# Mutations at the Interface of a Minibinder against a DUF4286 Family Protein

The target was a DUF4286 family protein from Bacteroidales, possibly a single domain of it; the family's name marks it as one of unknown function. The binder was a minibinder of 78 residues. All structures and binding outcomes described here were computed, not measured.

Target sequence: MVVNTTFHVEQSIEQEFIDWIRSDYISEAVTKAHLHTPLFMRILTPMEGGTGYAVQLQAQSKAHVEEWLEAIQPRLLSAMAQKWGKKVMFFTTVMEKVK

Starting design: SSARPLRIALQLVLQTGKAALPLLGSDEFVYKPVGASFFDVEILRLRREGDRLVARVRVRDKATGEVRTFEGSTDLNQ

Folding the sequences together gives this model.
């Protein structure tokens, strides 16, 4: 299973956001939620008012996805919103490989 | 609820759809929205049409309850 979170980030906080994804968000996903194979990408398609980013995380089980979505990611996204308010937006999806 | 945040929400949906595995060769994408900033998002249609990904979404503003429907597309080759 794959969990994707896509972010829209205003230029004024972009470098702080990148640093936080690397130092806090991905670190907790791996160490506390037991997700693996993180992929952090900049979206090259131009977006209005900022830059798009995606973080993809793989899970060995549905239980790991549920722990991430219900306990760990909400706290991280709440901290993100407290730091930067409306300057960052996110959209989270869960995906499965198509056979 | 301004039009700019809603346009950004649509772009987040479209770019997520481009990133979703496997997008190539499919008219439908298997993914489930589970959260978003400021809006509840329902995907009504997400389909490859030629070299473009086309989306129709319904968003509800979490603060006001206002519901709007959007259509948009993005180039799959870029």
């Amino acid at each position: 299973m794959v969990v994707n979170t896509t972010f829209h980030v205003e230029q004024s906080i972009e470098q702080e956001f990148i640093d936080w994804i690397r130092s806090d968000y991905i670190s907790e996903a791996v160490t506390k939620a037991h997700l693996h194979t993180p992929l952090f990408m900049r979206i090259l398609t131009p977006m209005e008012g900022g830059t798009g980013y995606a973080v993809q995380l793989q899970a060995q089980s549905k239980a790991h996805v549920e722990e991430w979505l219900e306990a760990i990611q909400p706290r991280l996204l709440s901290a993100m919103a407290q730091k930067w308010g409306k300057k960052v937006m996110f959209f989270t999806t869960v995906m499965e490989k198509v056979k | 609820s301004s039009a700019r945040p809603l346009r950004i929400a649509l772009q987040l949906v479209l770019q997520t759809g481009k990133a979703a595995l496997p997008l190539l060769g499919s008219d439908e994408f298997v993914y489930k929205p589970v959260g978003a900033s400021f809006f509840d998002v329902e995907i009504l249609r997400l389909r490859r049409e030629g070299d473009r990904l086309v989306a129709r979404v319904r968003v509800r503003d979490k603060a006001t309850g206002e519901v709007r429907t959007f259509e948009g597309s993005t180039d799959l080759n870029q």

The starting design placed one long helix and a neighbouring strand against the target. On the helix, Leu12 lay deepest in the contact surface, packed among the target's Thr6, Phe7, His8, Met47, Met89, Phe90 and Phe91. Ile8 sat one turn earlier, against His8 and Met89, and Val13 rested on Phe91. At the polar rim, Arg4 formed salt bridges with the target's Glu10 and Glu48, Arg7 formed one with Glu48, and Gln15 and Lys18 hydrogen-bonded to Thr45.

The binder's first strand ran beside a target strand. Lys32 paired with Val94 through backbone hydrogen bonds, as did Val34 and Gly35 with Thr92, while Pro33 and Ala36 lay on Phe91. Each mutant below carried one mutation and was compared with the reference, meaning the best design up to that point.

## 1. Pro5→Asn

The first mutation was Pro5→Asn, near the start of the binder's helix. It was predicted to be beneficial, and the mutant became the reference. Pro5 had only grazed the target's Met89, whereas Asn5 packed against it. The fuller contact with this large, flexible side chain may have contributed to the gain.

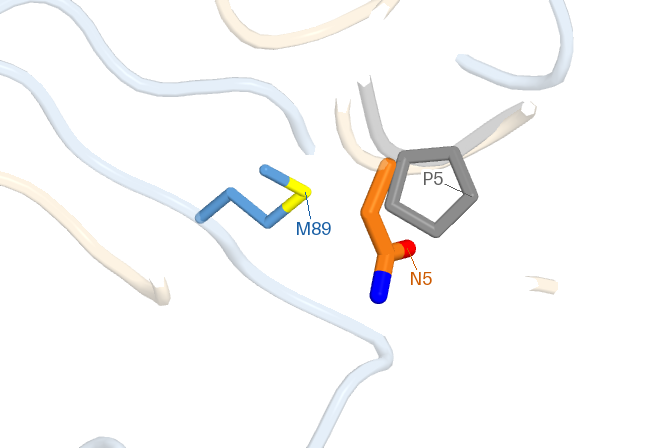
Close-up of Pro5→Asn, with the old side chain in gray, the new one in orange and the target's Met89 in blue. These views use one predicted model apiece and draw its polar contacts as dashes; a bond that most other predictions lack is treated as absent in the text.

## 2. Tyr31→Pro

Tyr31→Pro altered the loop leading into the binder's first strand. This mutant was predicted to bind better than the reference and replaced it. Tyr31 had packed on the target's Thr93 and Met95; Pro31 kept only the contact with Thr93. The contacts therefore did not explain the improvement. Proline restricts the backbone, so a stiffer loop was one possible reason.

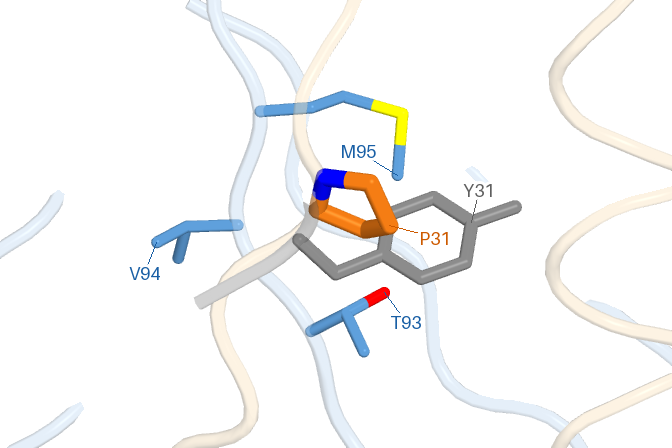
Close-up of Tyr31→Pro beside the target's Thr93, Val94 and Met95.

## 3. Val34→Ala

In the first strand, Val34→Ala shortened a nonpolar side chain beside the target's Leu69 and Thr92. The mutation was predicted to be neutral, and the reference was retained. Ala34 lost the packing on Val94 but still touched Leu69 and Thr92. The backbone hydrogen bonding with Thr92 also survived, as it did not depend on the side chain, which may be why the trimming cost so little.

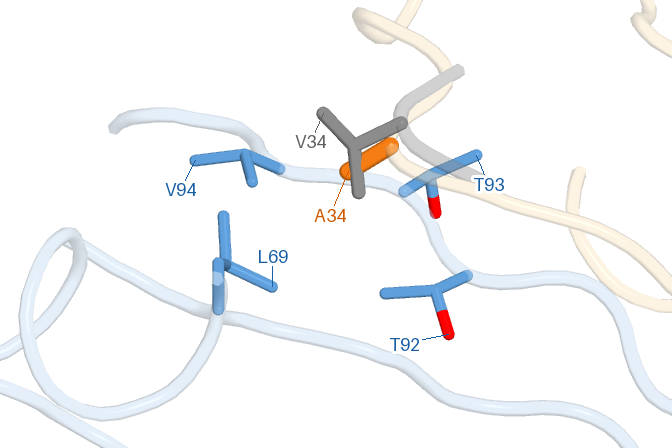
Close-up of Val34→Ala with the target's Leu69, Thr92, Thr93 and Val94.

## 4. Ile8→Thr

Ile8→Thr put a hydroxyl group into the nonpolar part of the helix face. It was predicted to be strongly deleterious, so Ile8 stayed. Thr8 still packed on the target's His8 and Met89, but contacts nearby were lost: Asn5 and Leu12 both came away from Met89, and Leu12 also left Phe90. A likely reason was that the smaller, more polar side chain filled this greasy site less well.

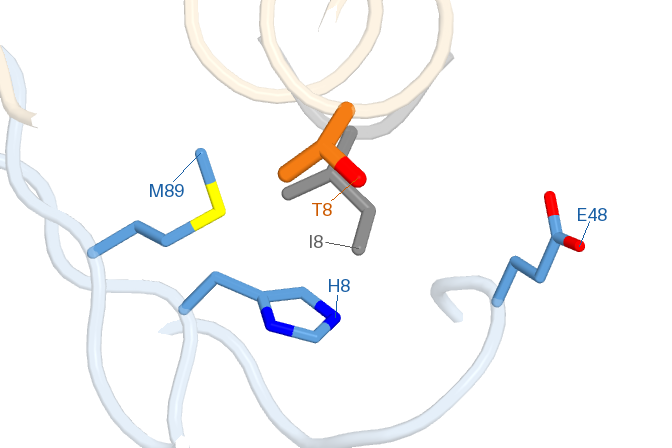
Close-up of Ile8→Thr with the target's His8, Glu48 and Met89.

## 5. Leu12→Ile

Leu12→Ile exchanged one nonpolar side chain for another of equal size but different branching, at the centre of the helix face. The mutant was predicted to bind far worse than the reference, which was kept. Ile12 held on to the target's Thr6, His8 and Phe91 but lost Phe7, Met47, Met89 and Phe90. Phe39 of the binder gained a contact with Met89, without rescuing the design. Isoleucine's branch close to the backbone probably suited this pocket poorly.

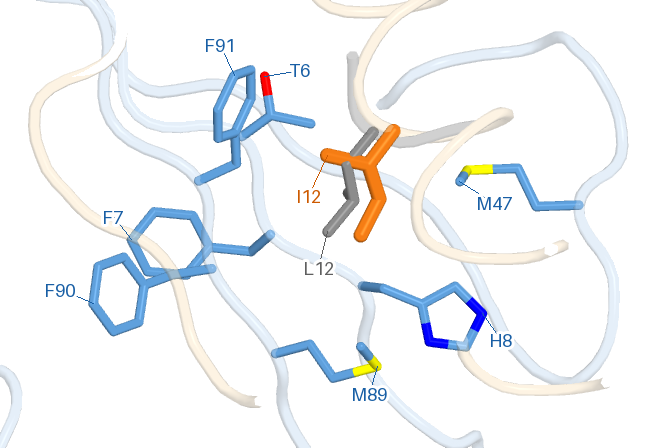
Close-up of Leu12→Ile with the target's Thr6, Phe7, His8, Met47, Met89, Phe90 and Phe91.

## 6. Leu12→Arg

At the same position, Leu12→Arg introduced a long, positively charged side chain. This was predicted to be strongly deleterious, and the reference did not change. The modelled placement of the mutant was too uncertain for its contacts to be read. Burying a positive charge where Leu12 had met mainly nonpolar side chains would be expected to be costly, which offered a plausible explanation.

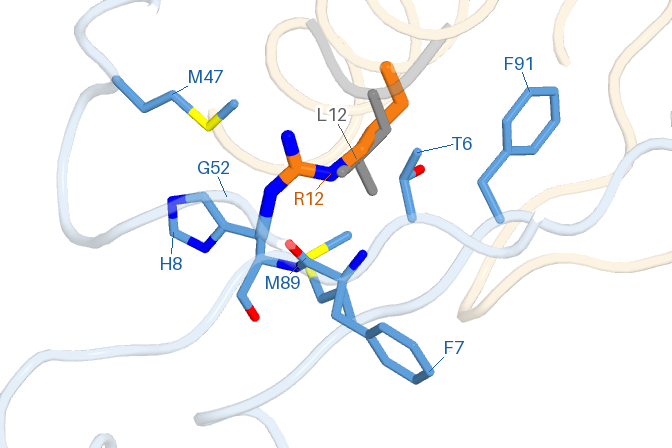
Close-up of Leu12→Arg with the target's Thr6, Phe7, His8, Met47, Gly52, Met89 and Phe91.

## 7. Ala36→Phe

Ala36→Phe placed a large aromatic ring in the first strand, where the small Ala36 had rested on the target's Phe91. The mutant was predicted to bind far worse, and Ala36 was retained. Phe36 also packed on Phe91, but Val41, on the binder's second strand, lost its own contact with that residue. The added bulk had probably disturbed the neighbouring packing.

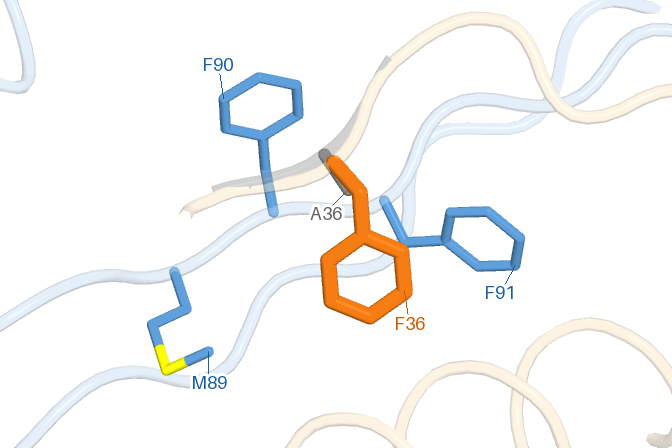
Close-up of Ala36→Phe with the target's Met89, Phe90 and Phe91.

## 8. Leu23→Met

Towards the far end of the helix, Leu23→Met replaced a branched nonpolar side chain with a longer, more flexible one. Its predicted effect was neutral, and Leu23 remained in the reference. Leu23 had just brushed the target's Gln56, while Met23 packed on Val2 instead. One peripheral contact had seemingly been traded for another of the same nonpolar kind, with no predicted advantage.

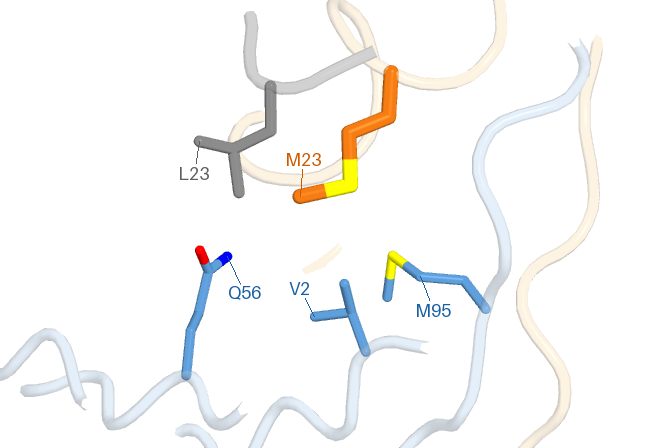
Close-up of Leu23→Met, with the old binder laid onto the new pose, and the target's Val2, Gln56 and Met95.

## 9. Ala19→Leu

Ala19→Leu enlarged a small side chain on the helix, near the target's Gln56. It was predicted to be beneficial, and the mutant was adopted as the new reference. Ala19 had made only a marginal contact with Gln56; Leu19 packed on Met41. The longer nonpolar side chain could reach a nonpolar partner that alanine could not, which was a reasonable explanation for the gain.

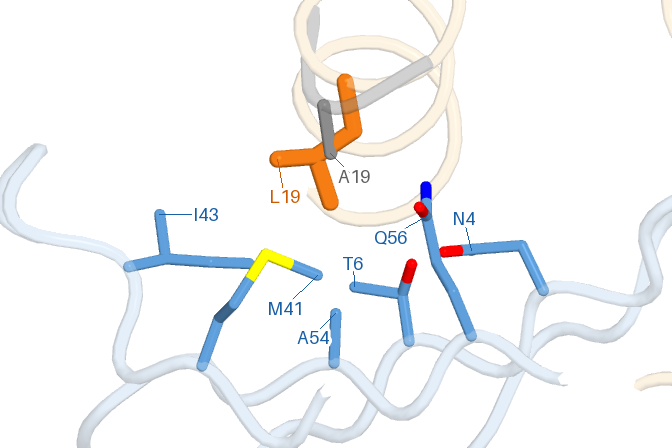
Close-up of Ala19→Leu with the target's Asn4, Thr6, Met41, Ile43, Ala54 and Gln56.

## 10. Ala9→Val

Ala9→Val added modest nonpolar bulk on the helix, close to the target's Met89. The mutant was predicted to bind about as well as the reference, and Ala9 was left in place. Both the old and the new side chain only skimmed Met89. Since the extra size secured no firmer contact, the absence of a predicted gain was unsurprising.

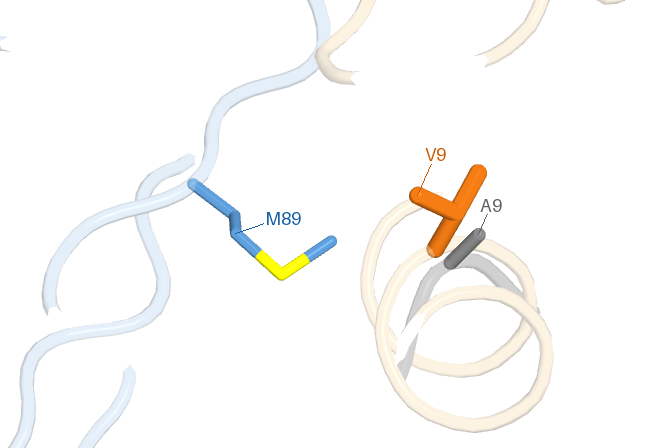
Close-up of Ala9→Val beside the target's Met89.

## 11. Ile8→Leu

Ile8→Leu returned to a position tested earlier, this time keeping the side chain fully nonpolar. It was predicted to be neutral, and the reference stood. Leu8 preserved the packing on the target's His8 and Met89 and added Glu48, while Asn5 lost its contact with Met89. Similar size and greasiness probably allowed leucine to stand in for isoleucine, in contrast to the polar threonine.

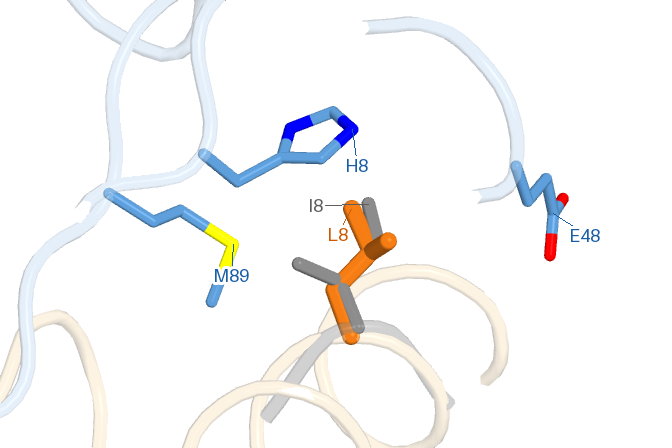
Close-up of Ile8→Leu with the target's His8, Glu48 and Met89.

## 12. Leu12→Met

Leu12→Met brought a flexible, unbranched nonpolar side chain to the centre of the helix face. No meaningful change in binding was predicted, so Leu12 was kept. Met12 packed on the same target residues as Leu12 in the current reference: Thr6, Phe7, His8, Met89, Phe90 and Phe91. Its nonpolar character and similar reach probably let it occupy the same space.

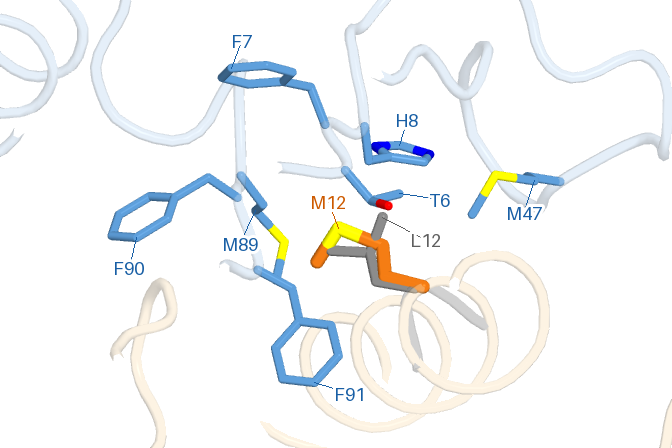
Close-up of Leu12→Met with the target's Thr6, Phe7, His8, Met47, Met89, Phe90 and Phe91.

## 13. Leu12→Ala

Leu12→Ala cut the central side chain back to a single methyl group. The mutant was predicted to bind far worse than the reference and was set aside. Ala12 reached only the target's Thr6 and Phe91. Nearby, Gln15 lost its packing on Thr45, and Thr16 lost both its hydrogen bond to Thr6 and its packing on Phe91. Phe39 gained contacts with Met89 and Phe91, but these did not compensate. Alanine was probably too small to fill the site.

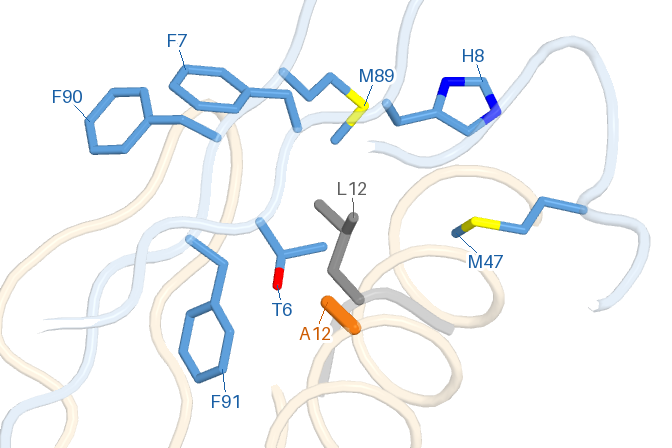
Close-up of Leu12→Ala with the target's Thr6, Phe7, His8, Met47, Met89, Phe90 and Phe91.

## 14. Leu12→Gln

Leu12→Gln kept much of the side chain's length but ended it in a polar amide. It was predicted to be deleterious, though less severely than the alanine mutation, and the reference was unchanged. Gln12 hydrogen-bonded to the backbone of the target's Met89 and packed on Phe91, but its other packing contacts disappeared. Gln15 also lost its hydrogen bond and packing with Thr45, and Thr16 its hydrogen bond to Thr6. The new polar contact apparently did not repay the lost nonpolar packing.

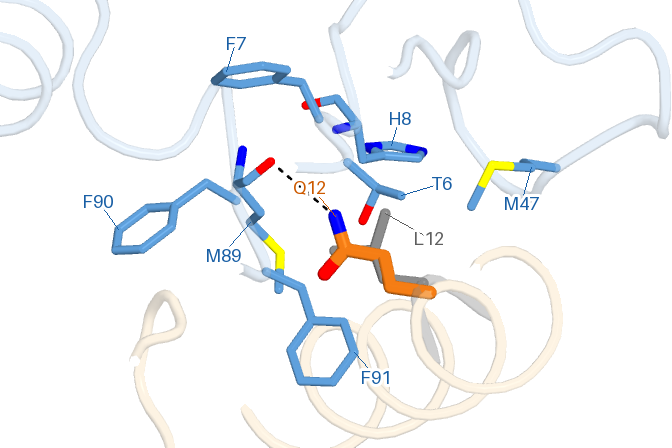
Close-up of Leu12→Gln with the target's Thr6, Phe7, His8, Met47, Met89, Phe90 and Phe91.

## 15. Leu12→Phe

Leu12→Phe tested a large aromatic ring at the same site. The prediction was strongly deleterious, and Leu12 was retained. Phe12 kept every packing partner of Leu12 and added the target's Met47, so the loss did not arise from poor contact at the position itself. Around it, however, Asn5 lost Met89, and the hydrogen bonds from Gln15 to Thr45 and from Thr16 to Thr6 vanished. The ring was probably too bulky for its surroundings.

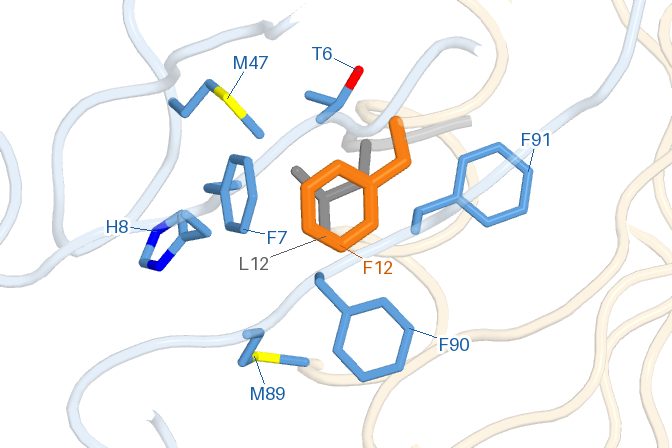
Close-up of Leu12→Phe with the target's Thr6, Phe7, His8, Met47, Met89, Phe90 and Phe91.

## 16. Val34→Ile

Val34→Ile lengthened the strand side chain that had earlier been shortened to alanine. This mutation, too, was predicted to be neutral, and Val34 remained. Ile34 kept the target's Leu69, Thr92 and Val94, gained Thr93, and preserved the backbone hydrogen bonding with Thr92. The site seemed tolerant of nonpolar side chains of differing size, so the additional packing brought no predicted benefit.

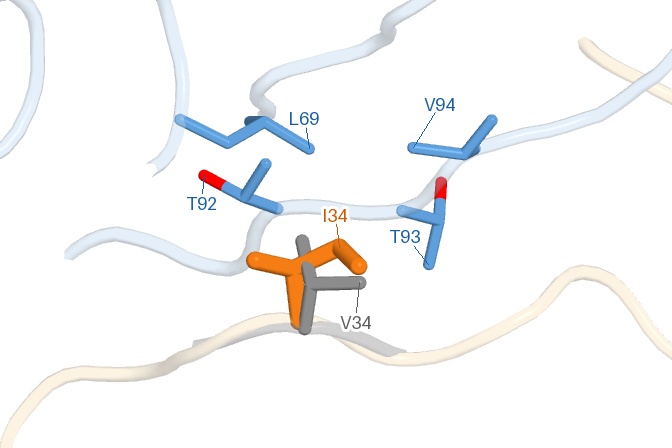
Close-up of Val34→Ile with the target's Leu69, Thr92, Thr93 and Val94.

## 17. Leu46→Tyr

Leu46→Tyr changed a residue on the binder's second strand that had no steady contact with the target. The mutant was predicted to bind better and became the reference. Tyr46 merely grazed the target's Phe91, while Pro31 lost its packing on Thr93 and Val34 its packing on Val94. The contacts left the improvement unexplained.

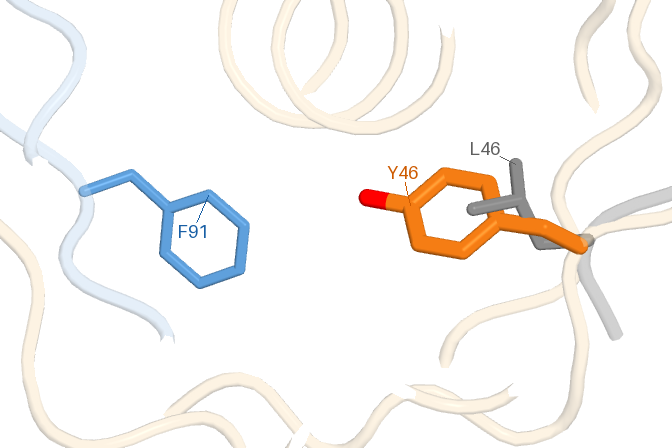
Close-up of Leu46→Tyr beside the target's Phe91.

## 18. Val13→Gly

Val13→Gly removed the whole side chain from a helix position facing the target's Phe91. It was predicted to be strongly deleterious, and the reference was kept. Val13 had packed on Phe91, but Gly13 scarcely reached it, and Asn5 lost its contact with Met89. Loss of nonpolar surface against the aromatic ring was a likely cause.

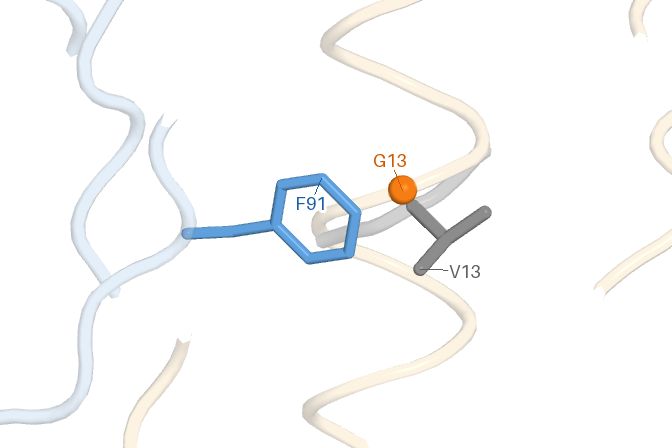
Close-up of Val13→Gly beside the target's Phe91.

## 19. Leu12→Met

Leu12→Met was examined again, now in the reference carrying Tyr46. The mutation was once more predicted to be neutral, and Leu12 stayed. Met12 reproduced all of leucine's packing partners, and Val34 regained its contact with the target's Val94. The repeated result supported the inference that either nonpolar side chain could fill the site.

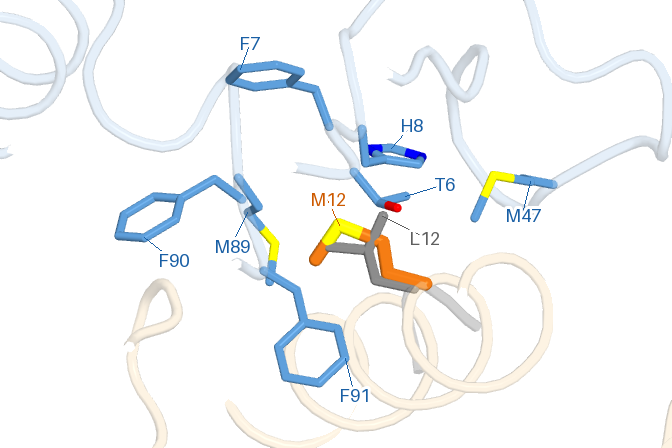
Close-up of Leu12→Met in the later reference, with the target's Thr6, Phe7, His8, Met47, Met89, Phe90 and Phe91.

## The overall best design

The overall best design was the reference that combined Pro5→Asn/Tyr31→Pro/Ala19→Leu/Leu46→Tyr. It was predicted to bind far better than the starting design, and its modelled interface was confident. Leu12 remained at the centre, Leu19 packed on the target's Met41, and the backbone pairing with Thr92 and Val94 was intact.

Final design: SSARNLRIALQLVLQTGKLALPLLGSDEFVPKPVGASFFDVEILRYRREGDRLVARVRVRDKATGEVRTFEGSTDLNQ

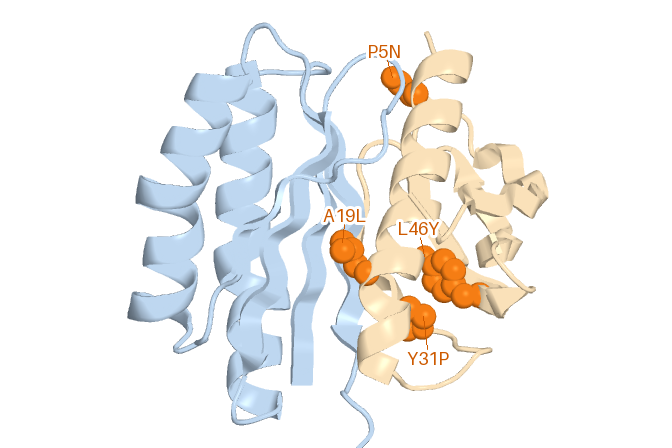
The whole final complex, with the target in pale blue, the binder in pale orange and the side chains that differ from the start shown as orange spheres.

## What this target wanted from a binder

The predictions favoured a nonpolar helix face set against the target's Thr6, His8, Met89 and Phe91. Position 12 was the most thoroughly tested. Leucine and methionine served equally well there, whereas isoleucine, alanine, phenylalanine and arginine were all predicted to be strongly deleterious, and glutamine less so. The site thus appeared to want a flexible nonpolar side chain of intermediate size, without charge, a bulky ring or branching next to the backbone.

Position 8 accepted isoleucine or leucine but not threonine, and position 13 needed more than glycine against Phe91. At position 19, leucine was favoured over alanine, probably through its packing on Met41. Asparagine was favoured over proline at position 5, beside Met89.

On the strand, position 34 tolerated alanine, valine and isoleucine alike, which suggested that its backbone pairing with Thr92 mattered more than its side chain. Position 36 was better left small, as phenylalanine was strongly disfavoured. Proline at position 31 and tyrosine at position 46 were also favoured, but for reasons the contacts did not reveal.

The arginines facing Glu10 and Glu48, and the polar residues around Thr45, were never mutated, so their importance remained an expectation from charge and polarity. Overall, the predictions favoured preserving the nonpolar centre, adding nonpolar reach where a partner lay nearby, and avoiding charge, excess bulk or empty space at the core of the interface.